Scientist: The target is a VOC domain-containing protein, with this sequence: MYVQFAELPVFDQDRAKAFYTDTFDCQVVADQPMGKDGWRWIELRFGGAETTLHFLRRGDEAPSVEPVLVFVDDDVEATVERLKSRGVEIVSEPQKAPWQPGRTVAEFRDSEGNRIVIASR

The starting binder is: SMSREEYRKRFDKILAKAKKDPLGGVEEAVELMEEMGRAAKTKAEREAAIDLIEDMLDELEGARKKLSRGALTILAQRQFLVLNALSTGQ

This is the structural model for those sequences.
Amino acid sequence: MYVQFAELPVFDQDRAKAFYTDTFDCQVVADQPMGKDGWRWIELRFGGAETTLHFLRRGDEAPSVEPVLVFVDDDVEATVERLKSRGVEIVSEPQKAPWQPGRTVAEFRDSEGNRIVIASR
Amino acid sequence: SMSREEYRKRFDKILAKAKKDPLGGVEEAVELMEEMGRAAKTKAEREAAIDLIEDMLDELEGARKKLSRGALTILAQRQFLVLNALSTGQ
């Protein structure tokens, strides 16, 4: 058993696609129009993971007030500096995780308003 | 293979069913789309199939809103596979 894809709520697929592909080392593994309203089936793959990130059309639900995803990242401080240089909101600066010594965690808000955690191995 | 008009008539019946049975109706619509995908051989036929399937997807929006998240996701993935094959000629 494994997660086939995780669903990320988005308002604007082009903005979200650009945000993740410009910021992270990921591949667009699907980008298929799914109707005349312009919505597309988009999947992103991060590294060699089996699980992809699929963009879910955000209807009338409010953005989550809690983090929706945690990514493992090899250099959290460097990634936060790249995010800052792109004007991304940093919700939590890099800091040691008190529950897991040696692990650095940070949090940012993506282009769609989702809260995303990045954590070192 | 069926004409566009014949596919349209079959879809209209399915859409009426989807009002009473959203899951059954959407599943039958996906099966029809898969049939249309297998039947389209030329570029012109693939473009016509894509156009009609996209209209069908737009018209099914109301029934899809009534599905569980899991049913919606699985059926939408089947719809993606049909449209992607038609768009790439595979």
């Amino acid at each position: 058993m494994y997660v086939q894809f995780a669903e990320l709520p988005v308002f604007d697929q082009d903005r979200a696609k650009a945000f993740y592909t410009d910021t992270f080392d990921c591949q667009v593994v699907a980008d298929q129009p799914m109707g005349k309203d312009g919505w597309r089936w988009i999947e992103l793959r991060f590294g060699g993971a089996e699980t992809t990130l699929h963009f879910l059309r955000r209807g009338d639900e409010a953005p989550s007030v809690e983090p929706v995803l945690v990514f493992v990242d090899d250099d959290v401080e460097a990634t936060v500096e790249r995010l800052k240089s792109r004007g991304v909101e940093i919700v939590s600066e890099p800091q040691k995780a008190p529950w897991q010594p040696g692990r650095t965690v940070a949090e940012f808000r993506d282009s769609e308003g989702n809260r995303i955690v990045i954590a070192s191995r | 293979s069926m004409s566009r008009e014949e596919y349209r008539k079959r879809f209209d019946k399915i859409l009426a069913k989807a009002k009473k049975d959203p899951l059954g109706g959407v599943e039958e619509a996906v099966e029809l789309m898969e049939e249309m995908g297998r039947a389209a051989k030329t570029k012109a036929e693939r473009e016509a199939a894509i156009d009609l399937i996209e209209d069908m997807l737009d018209e099914l929006e109301g029934a899809r809103k009534k599905l569980s998240r899991g049913a919606l996701t699985i059926l939408a993935q089947r719809q993606f596979l049909v449209l992607n094959a038609l768009s790439t000629g595979q």

Every structure and binding outcome discussed here is a computational prediction, not a measurement.

I only have budget for variants expected to improve binding. Does N84→S, in the binder's helix 4, qualify?

Colleague: It doesn't; predicted binding is flat. N84 rests against the target's Q32 and hydrogen-bonds to it, while the shorter serine only grazes it. That bond seems dispensable, so the starting design remains the current lead.

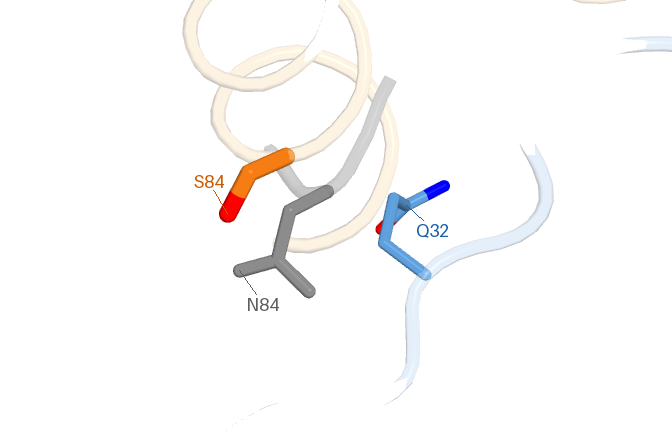
N84→S beside target Q32, with the old side chain gray, the new one orange and the target blue. Throughout, dashed lines are the polar contacts of just the one model drawn; the discussion ignores those that don't recur across predictions.

Scientist: Judge the L83→G variant: does binding to the target drop?

Colleague: Yes, it's predicted to drop steeply. L83, in helix 4, lies against target Q32 and M34, and with glycine the binder can't be placed reliably. Removing the side chain probably costs nonpolar contact and may loosen the helix too.

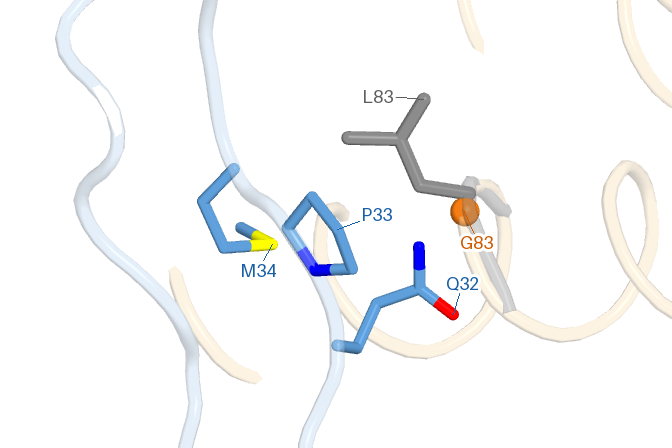
L83→G laid onto the earlier design's pose, with target Q32, P33 and M34.

Scientist: Is binding better after A76→V, or not?

Colleague: Not. It's modelled as far worse. A76, also in helix 4, only brushes target M34 and W41, yet valine leaves no dependable bound structure. Its branched side chain may not fit there, or may suit the helix less well.

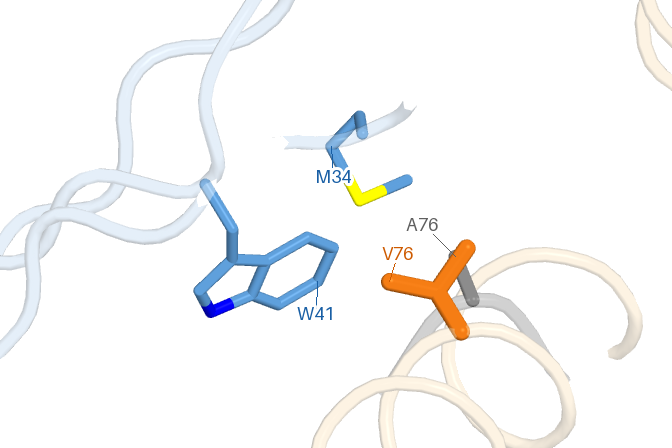
A76→V with target M34 and W41.

Scientist: Would the D58→V + L83→Y variant be preferred over the current lead for engaging the target?

Colleague: No, the lead is predicted to bind far better. Valine removes a helix 3 charge near the target's similarly charged D37, while tyrosine puts a bulky ring where leucine meets target Q32 and M34. The resulting complex is uncertain, and I can't separate the two edits' effects.

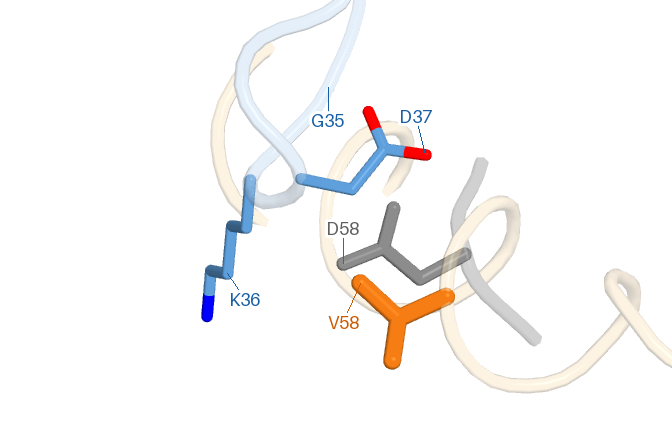
D58→V with target G35, K36 and D37.

Scientist: Does Q77→H + F80→N earn a place in my budget?

Colleague: It doesn't; computed binding goes down sharply, with no trustworthy placement. In the lead's helix 4, Q77 touches target W41, and F80 nestles among target A30, Q32, M34 and W41. A small polar asparagine seems ill suited to that largely nonpolar patch, though the histidine could contribute as well.

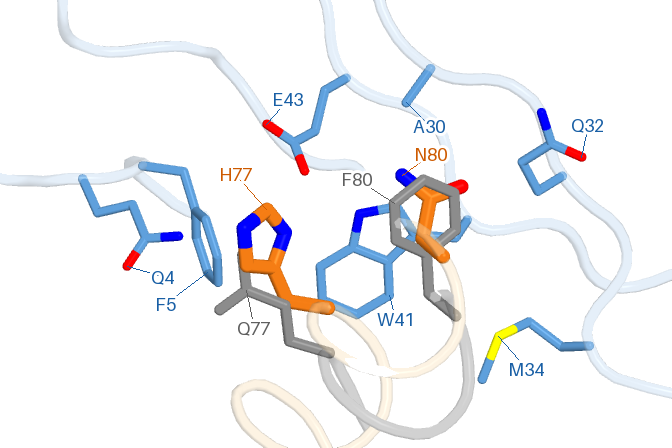
Q77→H + F80→N with target Q4, F5, A30, Q32, M34, W41 and E43.

Scientist: Judge D55→E + F80→I: does binding drop?

Colleague: Yes, the prediction is a large drop, and the binding arrangement becomes unclear. D55, in helix 3, forms a salt bridge with target K36, and glutamate keeps that charge on a longer arm. Isoleucine keeps position 80 nonpolar but lacks the broad ring. I suspect the lost ring, but this pair doesn't isolate it.

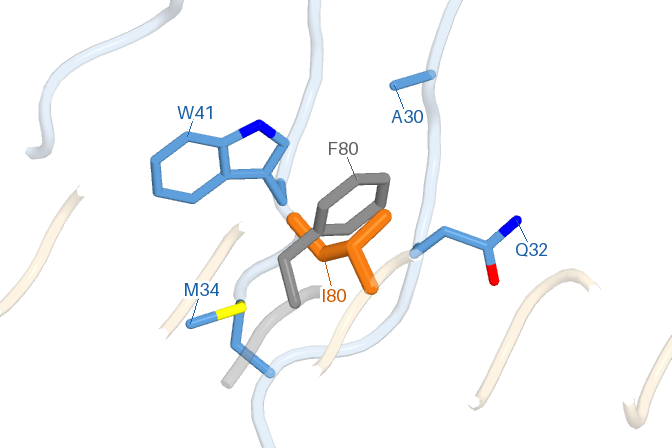
F80→I with target A30, Q32, M34 and W41.

Scientist: Is binding better after Q77→Y, or not?

Colleague: Better, yes, in the prediction. Tyrosine keeps glutamine's contact with target W41, lies against target F5 and hydrogen-bonds to target Q4. Binder R69 also gains a salt bridge with target E61. More nonpolar surface beside the target's aromatic rings is a plausible reason for the gain. This variant becomes the current lead.

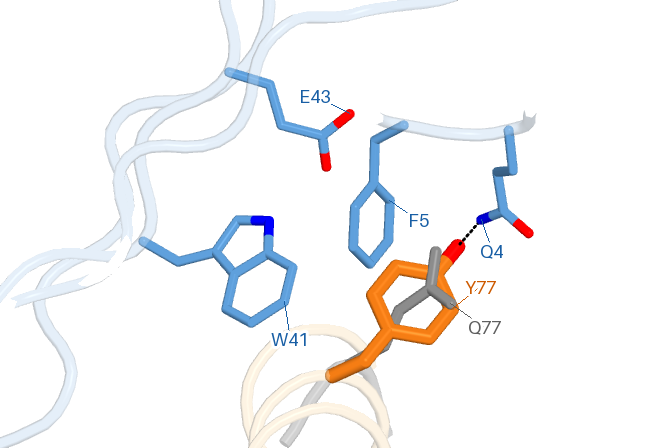
Q77→Y with target Q4, F5, W41 and E43.

Scientist: Would L83→S be preferred over that new lead?

Colleague: No, the lead is expected to bind far better. Serine still meets target Q32 but no longer reaches target M34, and several neighboring contacts shift. Binder Q79 picks up contact with that methionine, apparently without making up for the leucine's nonpolar bulk.

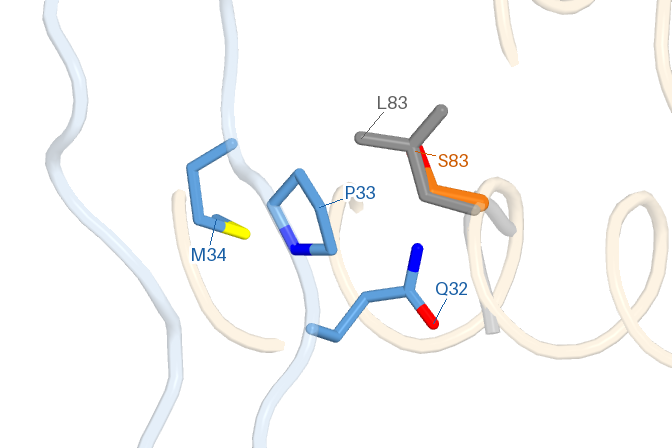
L83→S with target Q32, P33 and M34.

Scientist: I can only pay for improvements. Does Y77→A qualify?

Colleague: It doesn't; predicted binding falls a long way, and no convincing complex emerges. Alanine's methyl group is presumably too short to replace tyrosine against target Q4, F5 and W41.

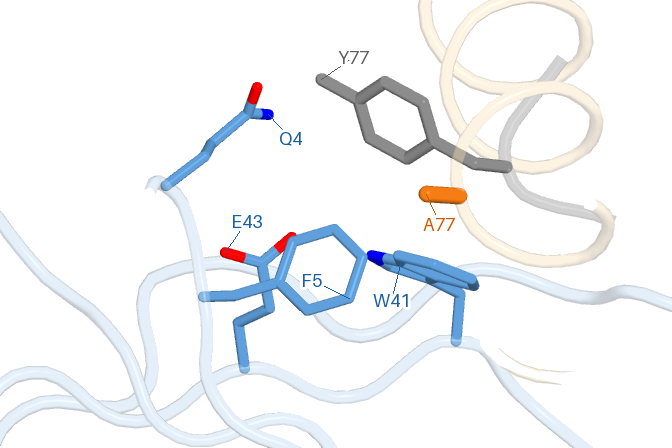
Y77→A with target Q4, F5, W41 and E43.

Scientist: Judge the D51→Y + E54→S variant, with both edits in helix 3: does binding drop?

Colleague: No, it holds steady in the model. Tyrosine gives up D51's salt bridge to target K36 and finds no lasting contact, while serine only skims target G35 and K36, where E54 rests. These contacts look replaceable, perhaps because binder D55 still offers the lysine a negative charge. Neither edit is carried forward.

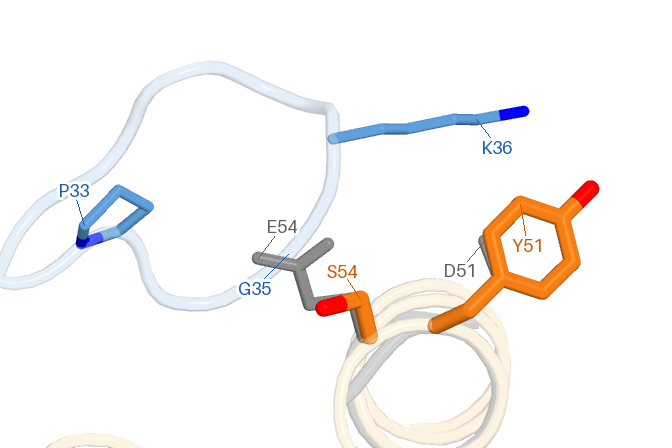
D51→Y + E54→S with target P33, G35 and K36.

Scientist: Is binding better after F80→V, or not?

Colleague: Not. It's predicted to be much worse, with the binder's position unresolved. Here position 80 changes alone, which suggests that being nonpolar isn't enough. Valine probably can't span target A30, Q32, M34 and W41 as the phenyl ring does.

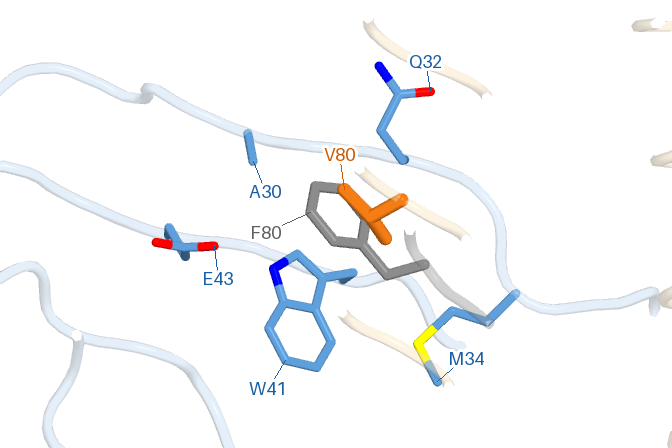
F80→V with target A30, Q32, M34, W41 and E43.

Scientist: Would the L83→F variant be preferred over the current lead?

Colleague: No, the lead binds better in the model. Phenylalanine retains contact with target Q32 and M34, but helix 3 loses D51's salt bridge and D55's close contact with target K36, along with L57's contact with target M34. The larger ring may nudge that helix out of position.

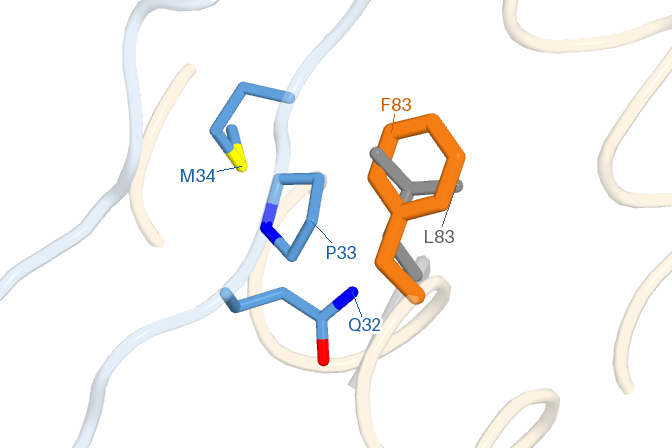
L83→F with target Q32, P33 and M34.

Scientist: Does L57→V + S87→V qualify for my budget?

Colleague: It qualifies; predicted binding goes up. In helix 3, L57 touches target M34, whereas valine also meets G35 and W39 of the same target loop. Binder D58 gains a hydrogen bond to the backbone of target D37, and binder R64 settles against target W39. In helix 4, V87 gives up serine's hydrogen bond to target Q32. A shorter residue at 57 may let the loop sit closer, but neither edit can take sole credit. Both enter the current lead.

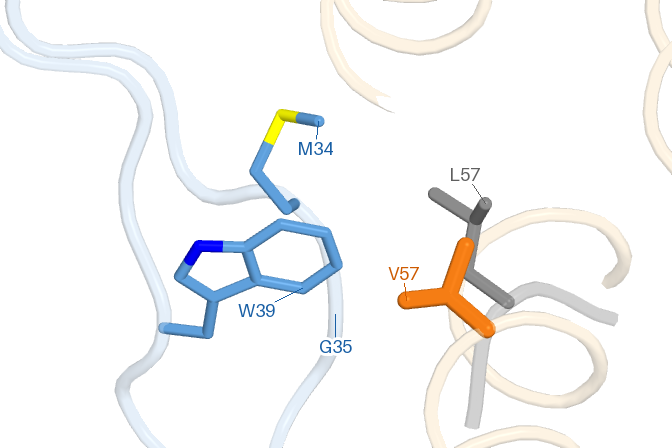
L57→V with target M34, G35 and W39.

Scientist: Judge D58→T: does binding drop?

Colleague: No, computed binding holds steady. D58 lies along target G35, K36 and D37 and hydrogen-bonds to the backbone of the latter two. Threonine keeps only the bond to K36, but removes the negative charge beside D37. Lost contact and relieved repulsion may cancel. The lead keeps D58.

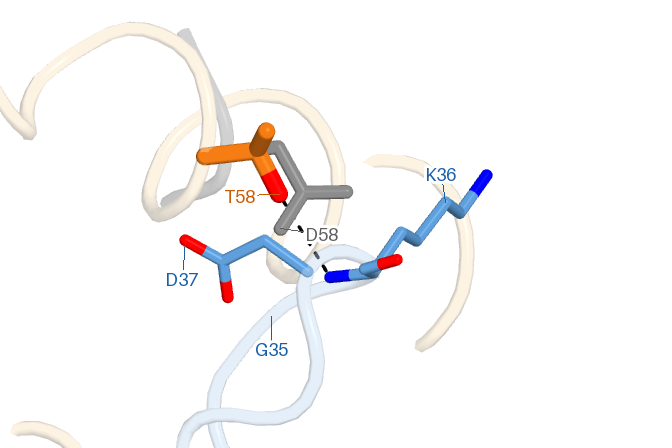
D58→T with target G35, K36 and D37.

Scientist: Is binding better after V57→S, or not?

Colleague: Better, yes, as modelled. Serine trades valine's contacts with target M34, G35 and W39 for a hydrogen bond to the backbone of M34. A loop often leaves backbone groups exposed, so a small hydroxyl-bearing side chain may suit this spot better than a nonpolar one. S57 joins the current lead.

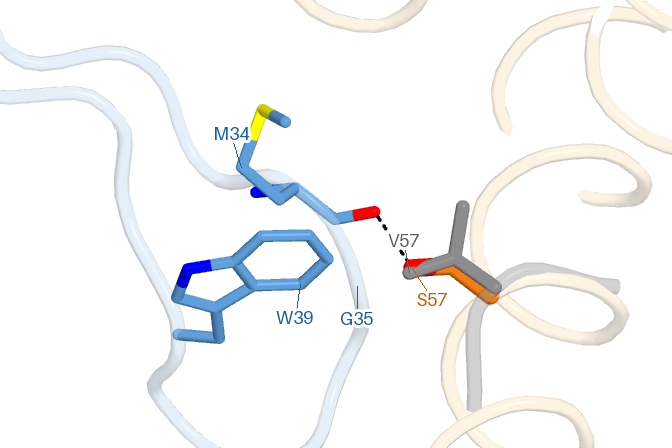
V57→S with target M34, G35 and W39.

Scientist: Would D58→H + Q79→F be preferred over the current lead for engaging the target?

Colleague: No, the lead is predicted to bind far better. Histidine loses D58's hold on target G35 through D37. In helix 4, phenylalanine still touches target M34 but can't make Q79's hydrogen bond to its backbone. Binder S57's bond to that backbone goes too, as does binder R64's contact with target W39. Losing so many bonds to the loop may explain the result, though I can't pin it on either edit.

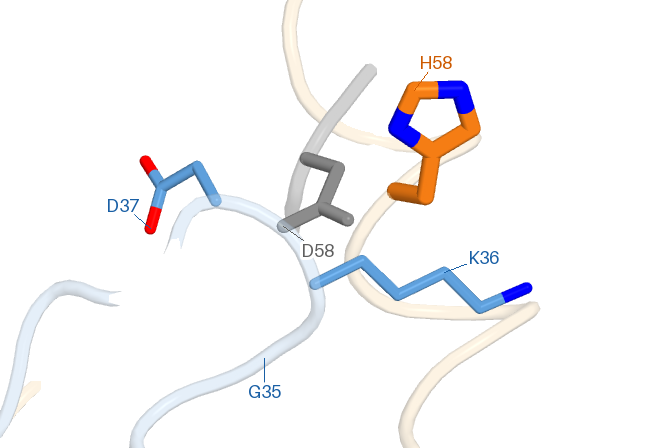
D58→H with target G35, K36 and D37.

Scientist: On the same budget rule, does Y77→L qualify?

Colleague: It doesn't; predicted binding is flat. Leucine keeps contact with target W41 while losing tyrosine's contact with target F5 and its bond to target Q4. Given how poorly alanine fares, nonpolar bulk against the tryptophan looks like the important feature. Y77 stays.

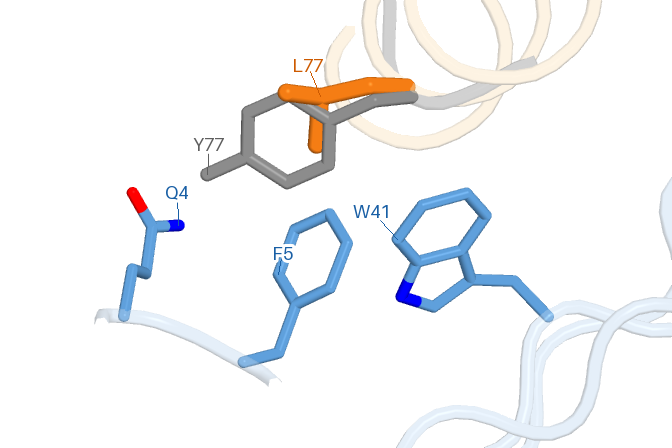
Y77→L with target Q4, F5 and W41.

Scientist: Which design comes out best overall?

Colleague: The one carrying L57→S + Q77→Y + S87→V relative to the start. It's predicted to bind far better than the starting binder, and its interface is modelled with confidence.

Its sequence is: SMSREEYRKRFDKILAKAKKDPLGGVEEAVELMEEMGRAAKTKAEREAAIDLIEDMSDELEGARKKLSRGALTILAYRQFLVLNALVTGQ

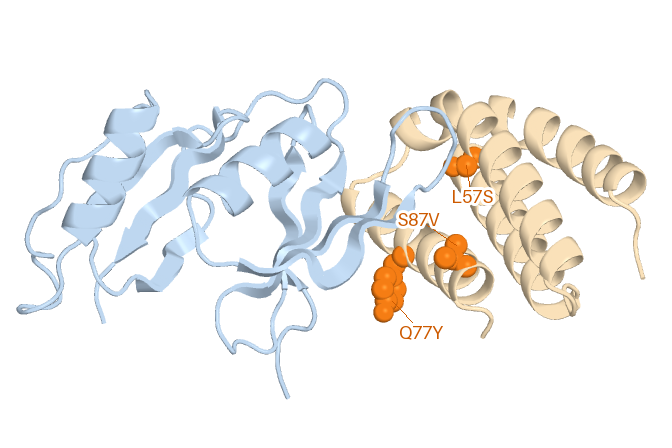
The whole final complex, with the target pale blue, the binder pale orange and the side chains that differ from the start as orange spheres.

Scientist: So what does this target want from a binder?

Colleague: The predictions favor a closely fitted nonpolar face on helix 4, set against the target's patch around Q32, M34 and W41. That means phenylalanine at binder position 80, leucine at 83, a sizeable side chain such as tyrosine or leucine at 77, and a small alanine at 76.

Along the target's M34 to D37 loop, they favor polar side chains that hydrogen-bond to backbone: serine at binder position 57, aspartate or threonine at 58, and possibly glutamine at 79. The binder's D51, E54 and N84 appear more forgiving.

They argue against shrinking 77 to alanine or 80 to valine, enlarging 76 to valine, replacing L83 with either a tiny or an aromatic residue, and putting rings at 58 and 79 together.